Side-chain preferences of a minibinder directed against Spiroplasma NusB

The site on the transcription antitermination protein NusB from Spiroplasma posed a problem of mixed chemistry. Aromatic and aliphatic side chains lay among charged and polar groups on helices and loops, so a binder had to cover nonpolar surface while compensating the polar groups that it deprived of water. The starting design was a helical minibinder of 69 residues that met this surface mainly through its third helix.

Target sequence: MEKSITYLKKQRRSSVQILYKLSILNEDIDKIKQEVLDNSQFDKLDDDLINYILKILDQYETIKQSILKLIPNNWSWERLPNIIKAILSVSAFEIINNINPKAVVINEAIEMVREFLPSWDTNFINGLLDKIN

Starting binder sequence: MKEKGLEKVETMREKTGGSPEYLDIAEEIIKKAKDKTIIDVLILLEEVEYSPSKADEVLKKLKEILKKQ

Structure prediction before any mutation:
């Protein structure tokens, strides 16, 4: 699939936003999937974006477990800001599924952290995602 | 999302001991917005929570969001 860099960046950010909602509301994944399919609560999502988001949601537990295995002993999932949880989840999804090269995924994750929570430690992001397979 | 967004604003008011303008604007947006916009606002508020020096920058962004409503 030949998608522009701008489209890919929007795709990630839209997915981060939806995963942020999941984290904030602590909701059932099935309810979030229905909201994506309903397509009324978010900006109009094209079919490719809907499919991308649904794949993340389908694999969410696997993705989360991959991240949890790698969180250092002095950290916990619950202590991570919700926006960081969302960024890690989208990024890990892309690495696990070979959607984009790991180096690209890590760079894009760091850009999102700098955009949304610029004071937060990007070295943590880099170290964690580099270990995801 | 509306209820969770308003809860966050109130929590932040308690922490700041007041009602800075960015919280008033954020509340106004959340009351009328759909989930996408509420999420945008909440992410901006997390930035202020983590980096209070960013409050003026965030206020400008919130005013732009409100203007589009």
């Amino acid at each position: 699939m030949e998608k522009s860099i701008t489209y890919l960046k929007k795709q990630r950010r839209s997915s981060v936003q939806i995963l942020y909602k999941l984290s904030i509301l602590n909701e059932d994944i099935d309810k979030i999937k229905q909201e994506v399919l309903d397509n009324s609560q978010f900006d109009k999502l094209d079919d490719d974006l809907i499919n991308y988001i649904l794949k993340i949601l389908d694999q969410y537990e696997t993705i989360k477990q991959s991240i949890l295995k790698l969180i250092p002993n002095n950290w916990s999932w619950e202590r991570l800001p919700n926006i960081i949880k969302a960024i890690l989840s989208v990024s890990a999804f892309e690495i696990i599924n070979n959607i984009n090269p790991k180096a690209v995924v890590i760079n894009e994750a760091i850009e999102m952290v700098r955009e949304f929570l610029p004071s937060w430690d990007t070295n943590f992001i880099n170290g964690l995602l580099d270990k995801i397979n | 999302m509306k209820e969770k967004g308003l809860e966050k604003v109130e929590t932040m008011r308690e922490k700041t001991g007041g009602s800075p303008e960015y919280l008033d604007i954020a509340e106004e947006i959340i009351k009328k917005a759909k989930d996408k916009t509420i999420i945008d606002v909440l992410i901006l508020l997390e930035e202020v929570e983590y980096s209070p020096s960013k409050a003026d920058e965030v206020l400008k962004k919130l005013k732009e969001i409100l203007k589009k409503q």

All structures and binding effects described here were computed predictions, not experimental observations. Each trial introduced one mutation into the reference, meaning the best design up to that point.

1. Tyrosine in place of Ile39, in the third helix, was expected to reduce affinity. The isoleucine had rested against target Gln17, Tyr20 and Lys21, whereas the mutant could not be placed on the target with confidence. The aromatic ring may have been too large for this space.

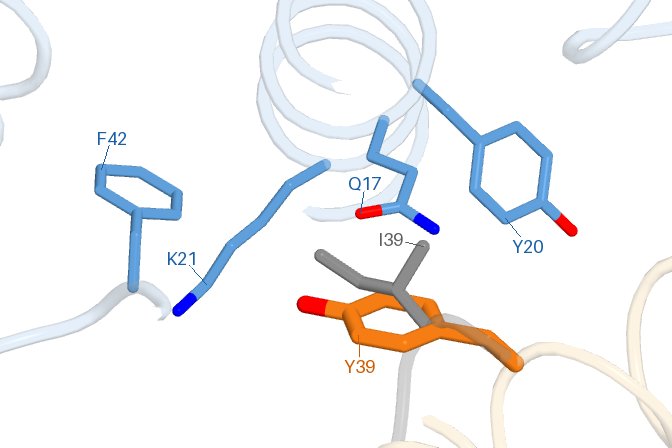
Tyrosine (orange) in place of Ile39 (gray), with target Gln17, Tyr20, Lys21 and Phe42 in blue. These views use one predicted model apiece and draw its polar contacts as dashes; the description keeps to bonds found in a majority of the models.

2. Lysine in place of Glu47, further along that helix, was expected to enhance affinity and was carried forward. Glutamate had lain against target Leu117 and Pro118; lysine contacted Phe116 and Pro118 and hydrogen-bonded to the backbone of Glu115. Its amine can donate to a carbonyl, as a carboxylate cannot, which probably helped. Binder Leu42 and Glu46 also gained hydrogen bonds, to target Tyr20 and Asn82 respectively.

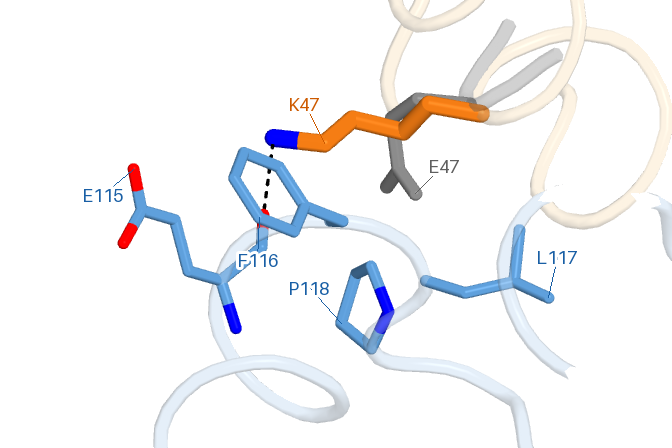
Lysine in place of Glu47, with target residues Glu115 to Pro118.

3. With leucine in place of Ser51, in the loop after the third helix, the design was expected to be a weaker binder. Leucine touched target Pro118 but lacked the hydroxyl that had bonded to target Ser119, and the backbone of binder Tyr50 lost its bond to the same serine. Nonpolar contact apparently did not repay these losses.

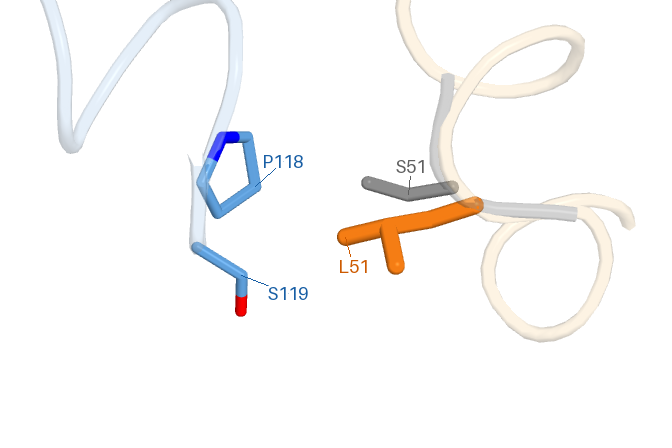
Leucine in place of Ser51, with target Pro118 and Ser119.

4. Tyrosine in place of Ile43, midway along the third helix, was expected to reduce affinity. Both side chains met target Tyr20, Ile83 and Phe116, but the hydrogen bonds from binder Asp40 to target Gln17 and from binder Leu42 to target Tyr20 disappeared. The ring may have unsettled the neighboring residues.

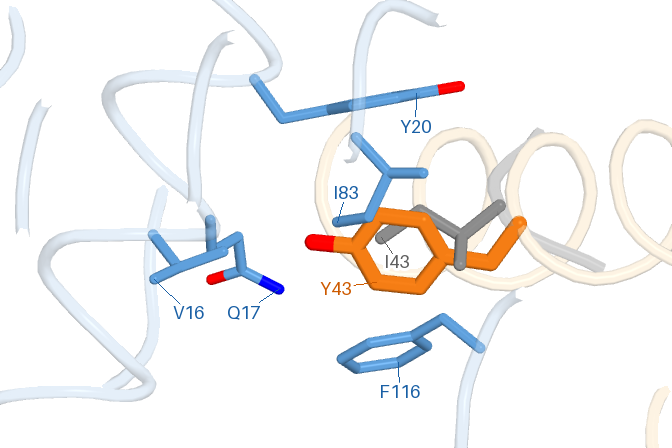
Tyrosine in place of Ile43, with target residues including Tyr20, Ile83 and Phe116.

5. Proline in place of Lys4, in the first helix, was expected to leave affinity about the same. Either residue contacted target Ile24, suggesting that the charge mattered little, and proline is often tolerated near the start of a helix. The reference kept lysine.

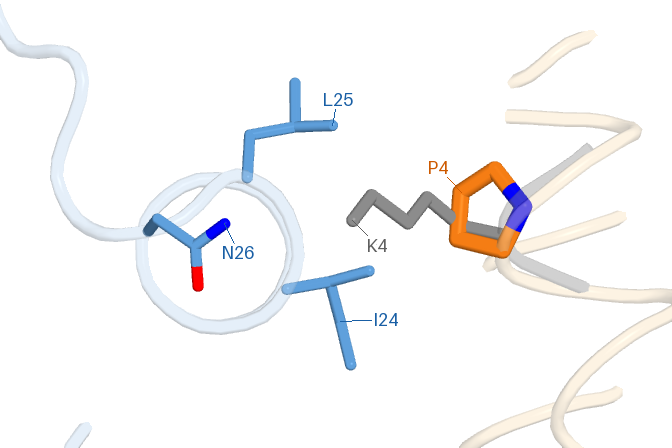
Proline in place of Lys4, with target Ile24, Leu25 and Asn26.

6. Leucine in place of Lys54, in the fourth helix, made no appreciable difference to predicted affinity and was not retained. Lysine had lain against target Pro118, which leucine only grazed, so this contact seemed to contribute little.

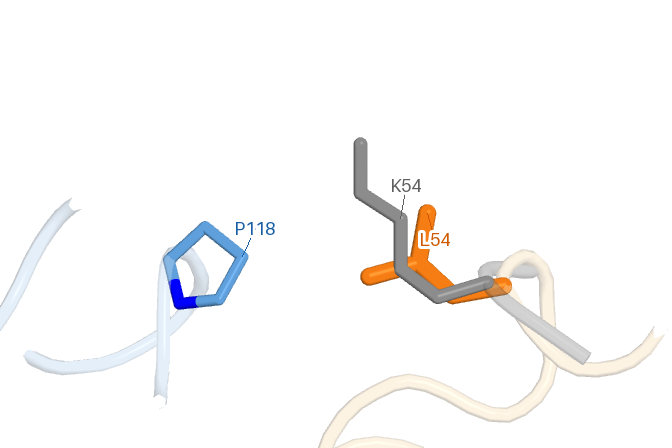
Leucine in place of Lys54, with target Pro118.

7. Lysine in place of Leu42, in the third helix, was expected to reduce affinity greatly. Leucine had engaged target Tyr20 through both packing and a backbone hydrogen bond, and no reliable complex emerged for the mutant. Burying a charge at this nonpolar contact was a likely cost.

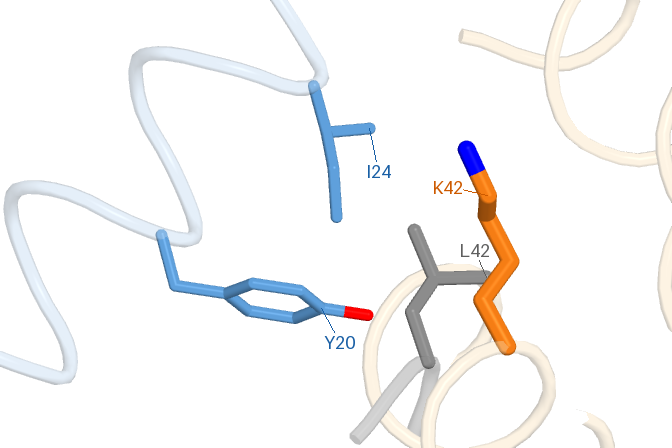
Lysine in place of Leu42, with target Tyr20 and Ile24.

8. The design with proline in place of Lys54 was expected to be a weaker binder. Contact with target Pro118 vanished, as did the bond between binder Ser51 and target Ser119. Since leucine had been tolerated with hardly any contact, the likelier cause was proline distorting the fourth helix and the preceding loop.

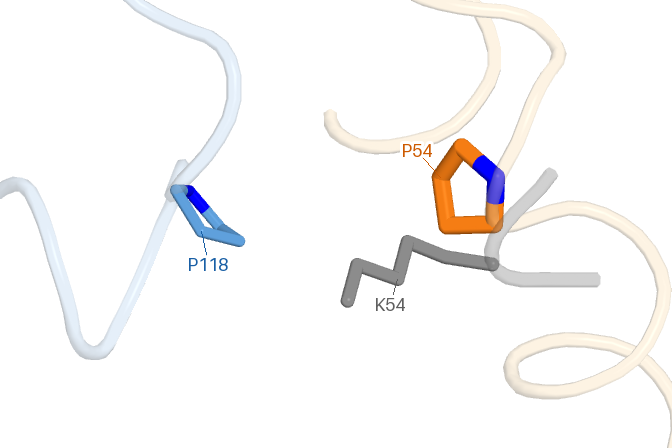
Proline in place of Lys54, with target Pro118.

9. Tyrosine in place of Lys36, early in the third helix, was expected to have little effect on affinity. A salt bridge to target Asp43 gave way to packing against Phe42 and backbone hydrogen bonds to Gln17 and Gln41, while binder Leu42 lost its bond to target Tyr20. Gains and losses apparently balanced, and lysine stayed.

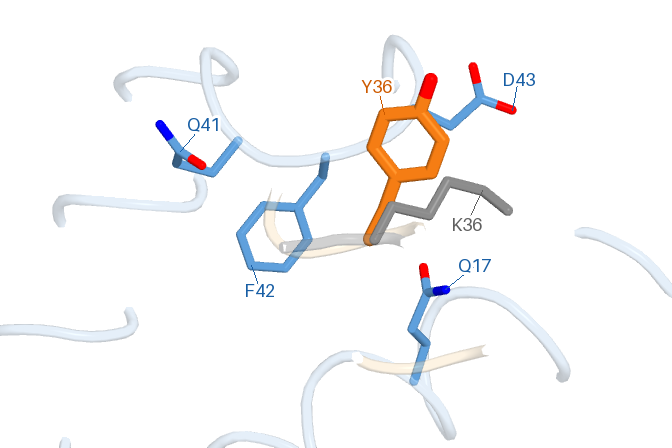
Tyrosine in place of Lys36, with target Gln17, Gln41, Phe42 and Asp43.

10. With valine in place of Lys47, the design was expected to be a much weaker binder. Valine still met target Phe116 but neither reached Pro118 nor bonded to Glu115. Binder Glu46 also lost its hydrogen bond to target Tyr20, and binder Tyr50 its hold on target Ser119 and Trp120. The short, branched side chain seemed to loosen this whole end of the helix.

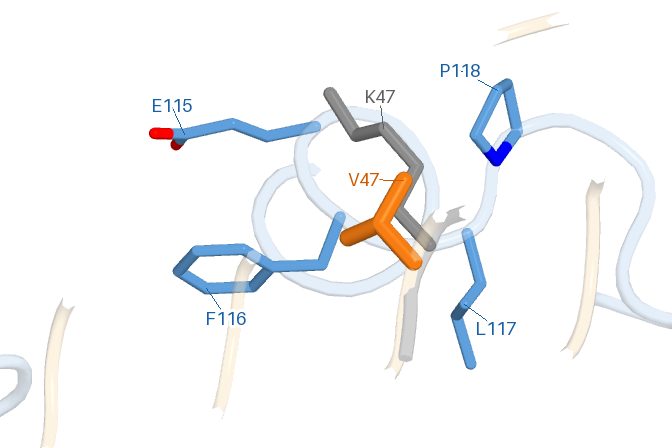
Valine in place of Lys47, with target residues Glu115 to Pro118.

11. Leucine in place of Asp35, in the third helix, was expected to reduce affinity. It packed against target Lys21, Gln41 and Phe42 and removed a like charge near target Glu35, but forfeited the salt bridge to Lys21. That ion pair was presumably worth more than both benefits.

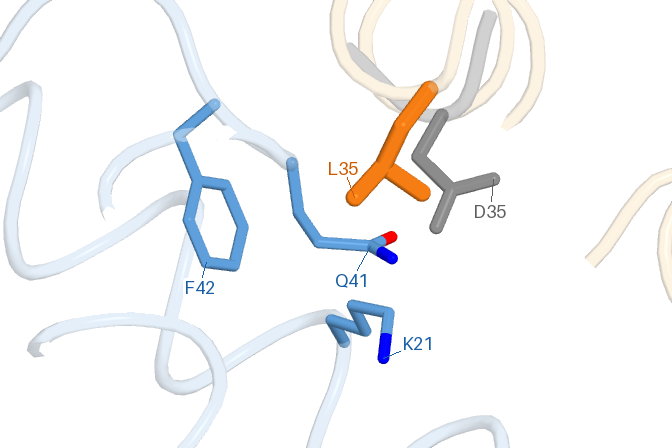
Leucine in place of Asp35, with target Lys21, Gln41 and Phe42.

12. Histidine in place of Ile39 was expected to reduce affinity sharply. Isoleucine contacted target Gln17 and Lys21 in the reference, while the mutant's binding arrangement remained uncertain. As with tyrosine, a rigid ring bearing polar atoms appeared ill suited to this position.

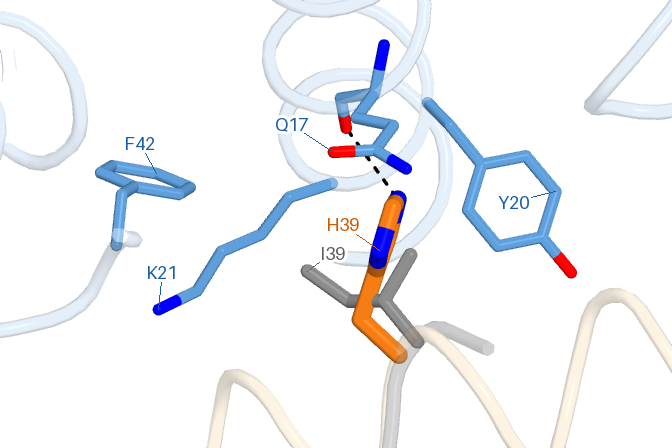
Histidine in place of Ile39, with target Gln17, Tyr20, Lys21 and Phe42.

13. Alanine in place of Lys54 left predicted affinity essentially unchanged and was not adopted. Alanine made no persistent contact with the target, which supported the inference that packing on target Pro118 was dispensable here and that proline had acted through the backbone.

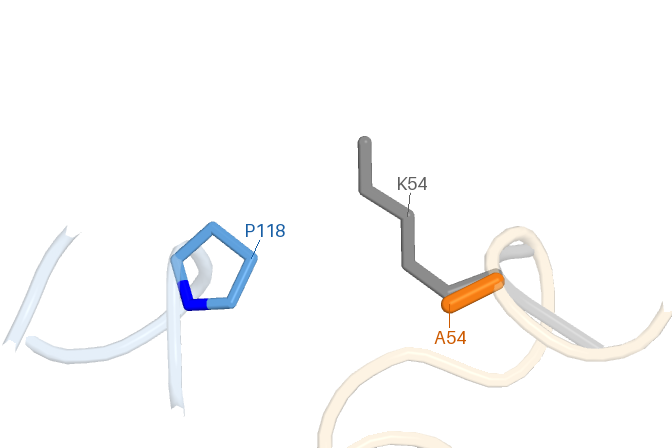
Alanine in place of Lys54, with target Pro118.

14. The design with valine in place of Ile39 was expected to be a stronger binder and became the reference. Although one carbon smaller, valine kept the contacts with target Gln17 and Lys21 and recovered one with Tyr20 that had been lost in trial 2. Together with the two aromatic substitutions, this suggested a tight space best filled by a compact aliphatic group.

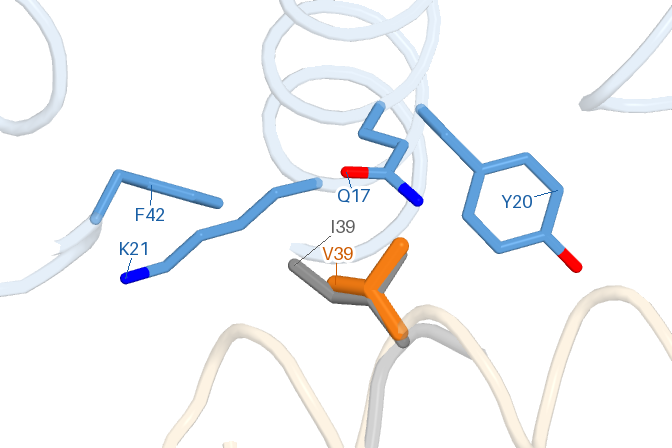
Valine in place of Ile39, with target Gln17, Tyr20, Lys21 and Phe42.

15. Methionine in place of Lys36 was expected to reduce affinity. In this reference lysine lay against target Phe42; methionine met Gln17 instead, and binder Glu46 lost a hydrogen bond to the backbone of target Ile83. The tolerated tyrosine had also touched Phe42, but the contacts offered no firm explanation.

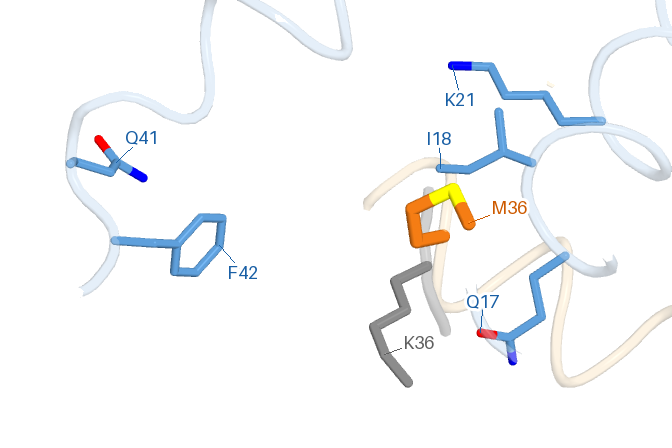
Methionine in place of Lys36, with target residues including Gln17 and Phe42.

16. Arginine in place of Asp40, in the third helix, was expected to enhance affinity and entered the reference. Aspartate had hydrogen-bonded to target Gln17, which arginine scarcely reached, but binder Lys36 regained its salt bridge to target Asp43. The benefit may have been indirect, since an aspartate one helical turn away could have competed for that lysine.

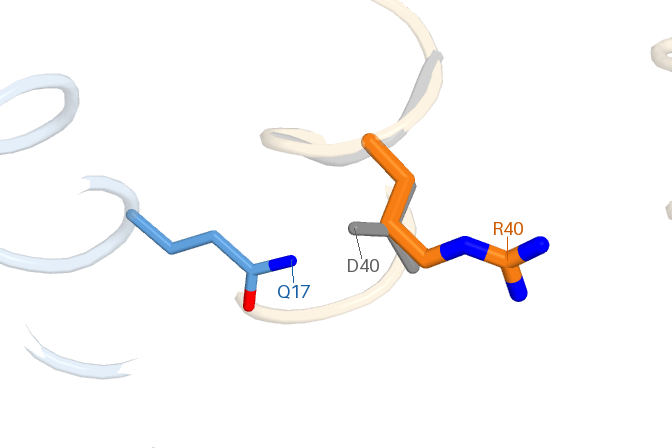
Arginine in place of Asp40, with target Gln17.

17. With glycine in place of Met1, at the amino terminus, the design was expected to be a far weaker binder. Methionine had covered target Lys21, Ile24 and Leu25, whereas glycine merely brushed Leu25 and Glu27, and binder Lys4 shifted from target Ile24 to Leu25. Removing the side chain probably exposed this nonpolar patch.

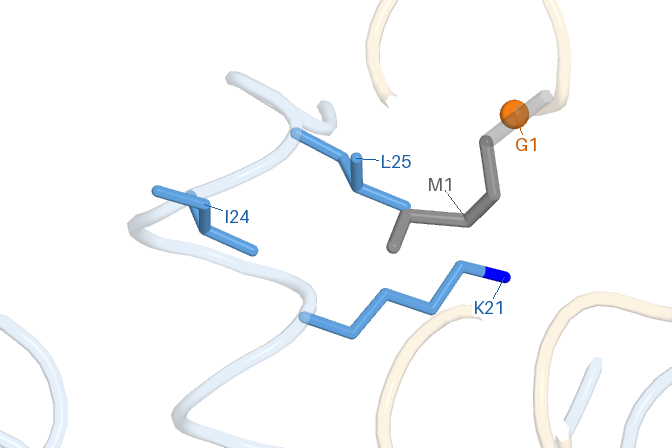
Glycine in place of Met1, with target Lys21, Ile24 and Leu25.

18. Histidine in place of Ile43 was expected to reduce affinity severely. Isoleucine had sat among target Tyr20, Ile83 and Phe116, and the mutant yielded no dependable model of the complex. A polar imidazole was presumably an even poorer match for this hydrophobic cluster than tyrosine had been.

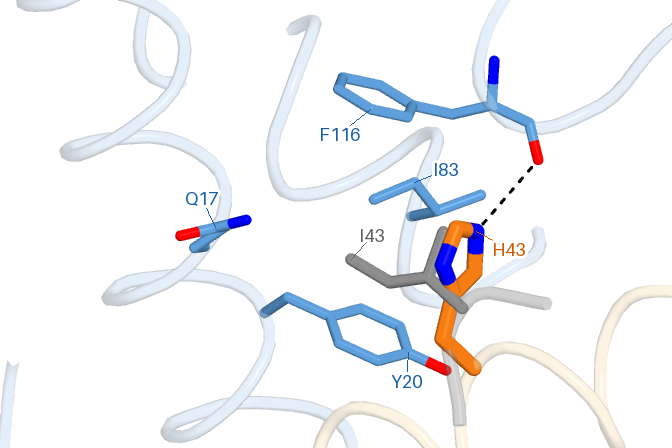
Histidine in place of Ile43, with target Gln17, Tyr20, Ile83 and Phe116.

The best design overall was that of trial 16, with valine in place of Ile39, arginine in place of Asp40 and lysine in place of Glu47. It was expected to be a much stronger binder than the starting design, and its interface was modelled with confidence.

Final binder sequence: MKEKGLEKVETMREKTGGSPEYLDIAEEIIKKAKDKTIVRVLILLEKVEYSPSKADEVLKKLKEILKKQ

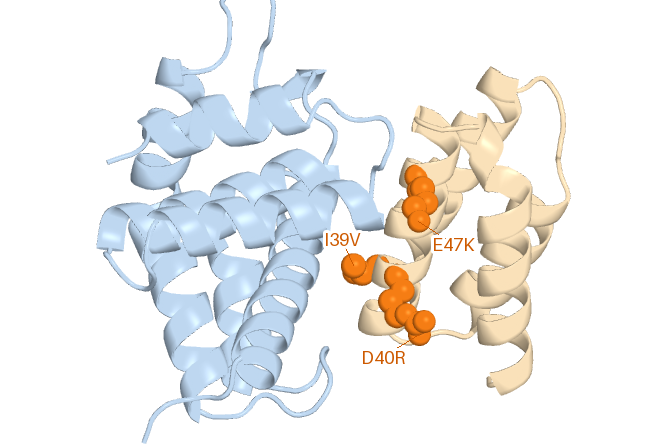
The final complex, with NusB in pale blue, the binder in pale orange and the side chains of Val39, Arg40 and Lys47 as orange spheres.

Taken together, the predictions favored an aliphatic center on the binder's third helix: a compact valine at position 39 against target Gln17, Tyr20 and Lys21, leucine at 42 against Tyr20 and Ile24, and isoleucine at 43 against Tyr20, Ile83 and Phe116. Binder Met1 extended this nonpolar cover over target Ile24 and Leu25.

Around that center they favored polar groups with specific partners: binder Asp35 for target Lys21, the long donor Lys47 for the backbone of target Glu115, and Ser51 for target Ser119. Binder Glu46 and Tyr50 made extensive contacts but were never varied. Position 36 accepted lysine or tyrosine better than methionine, position 40 preferred arginine to aspartate, and positions 4 and 54 were comparatively permissive. The predictions disfavored rings at 39 and 43, a positive charge at 42, loss of the side chain at 1, aliphatic replacements at 35, 47 and 51, and proline at 54.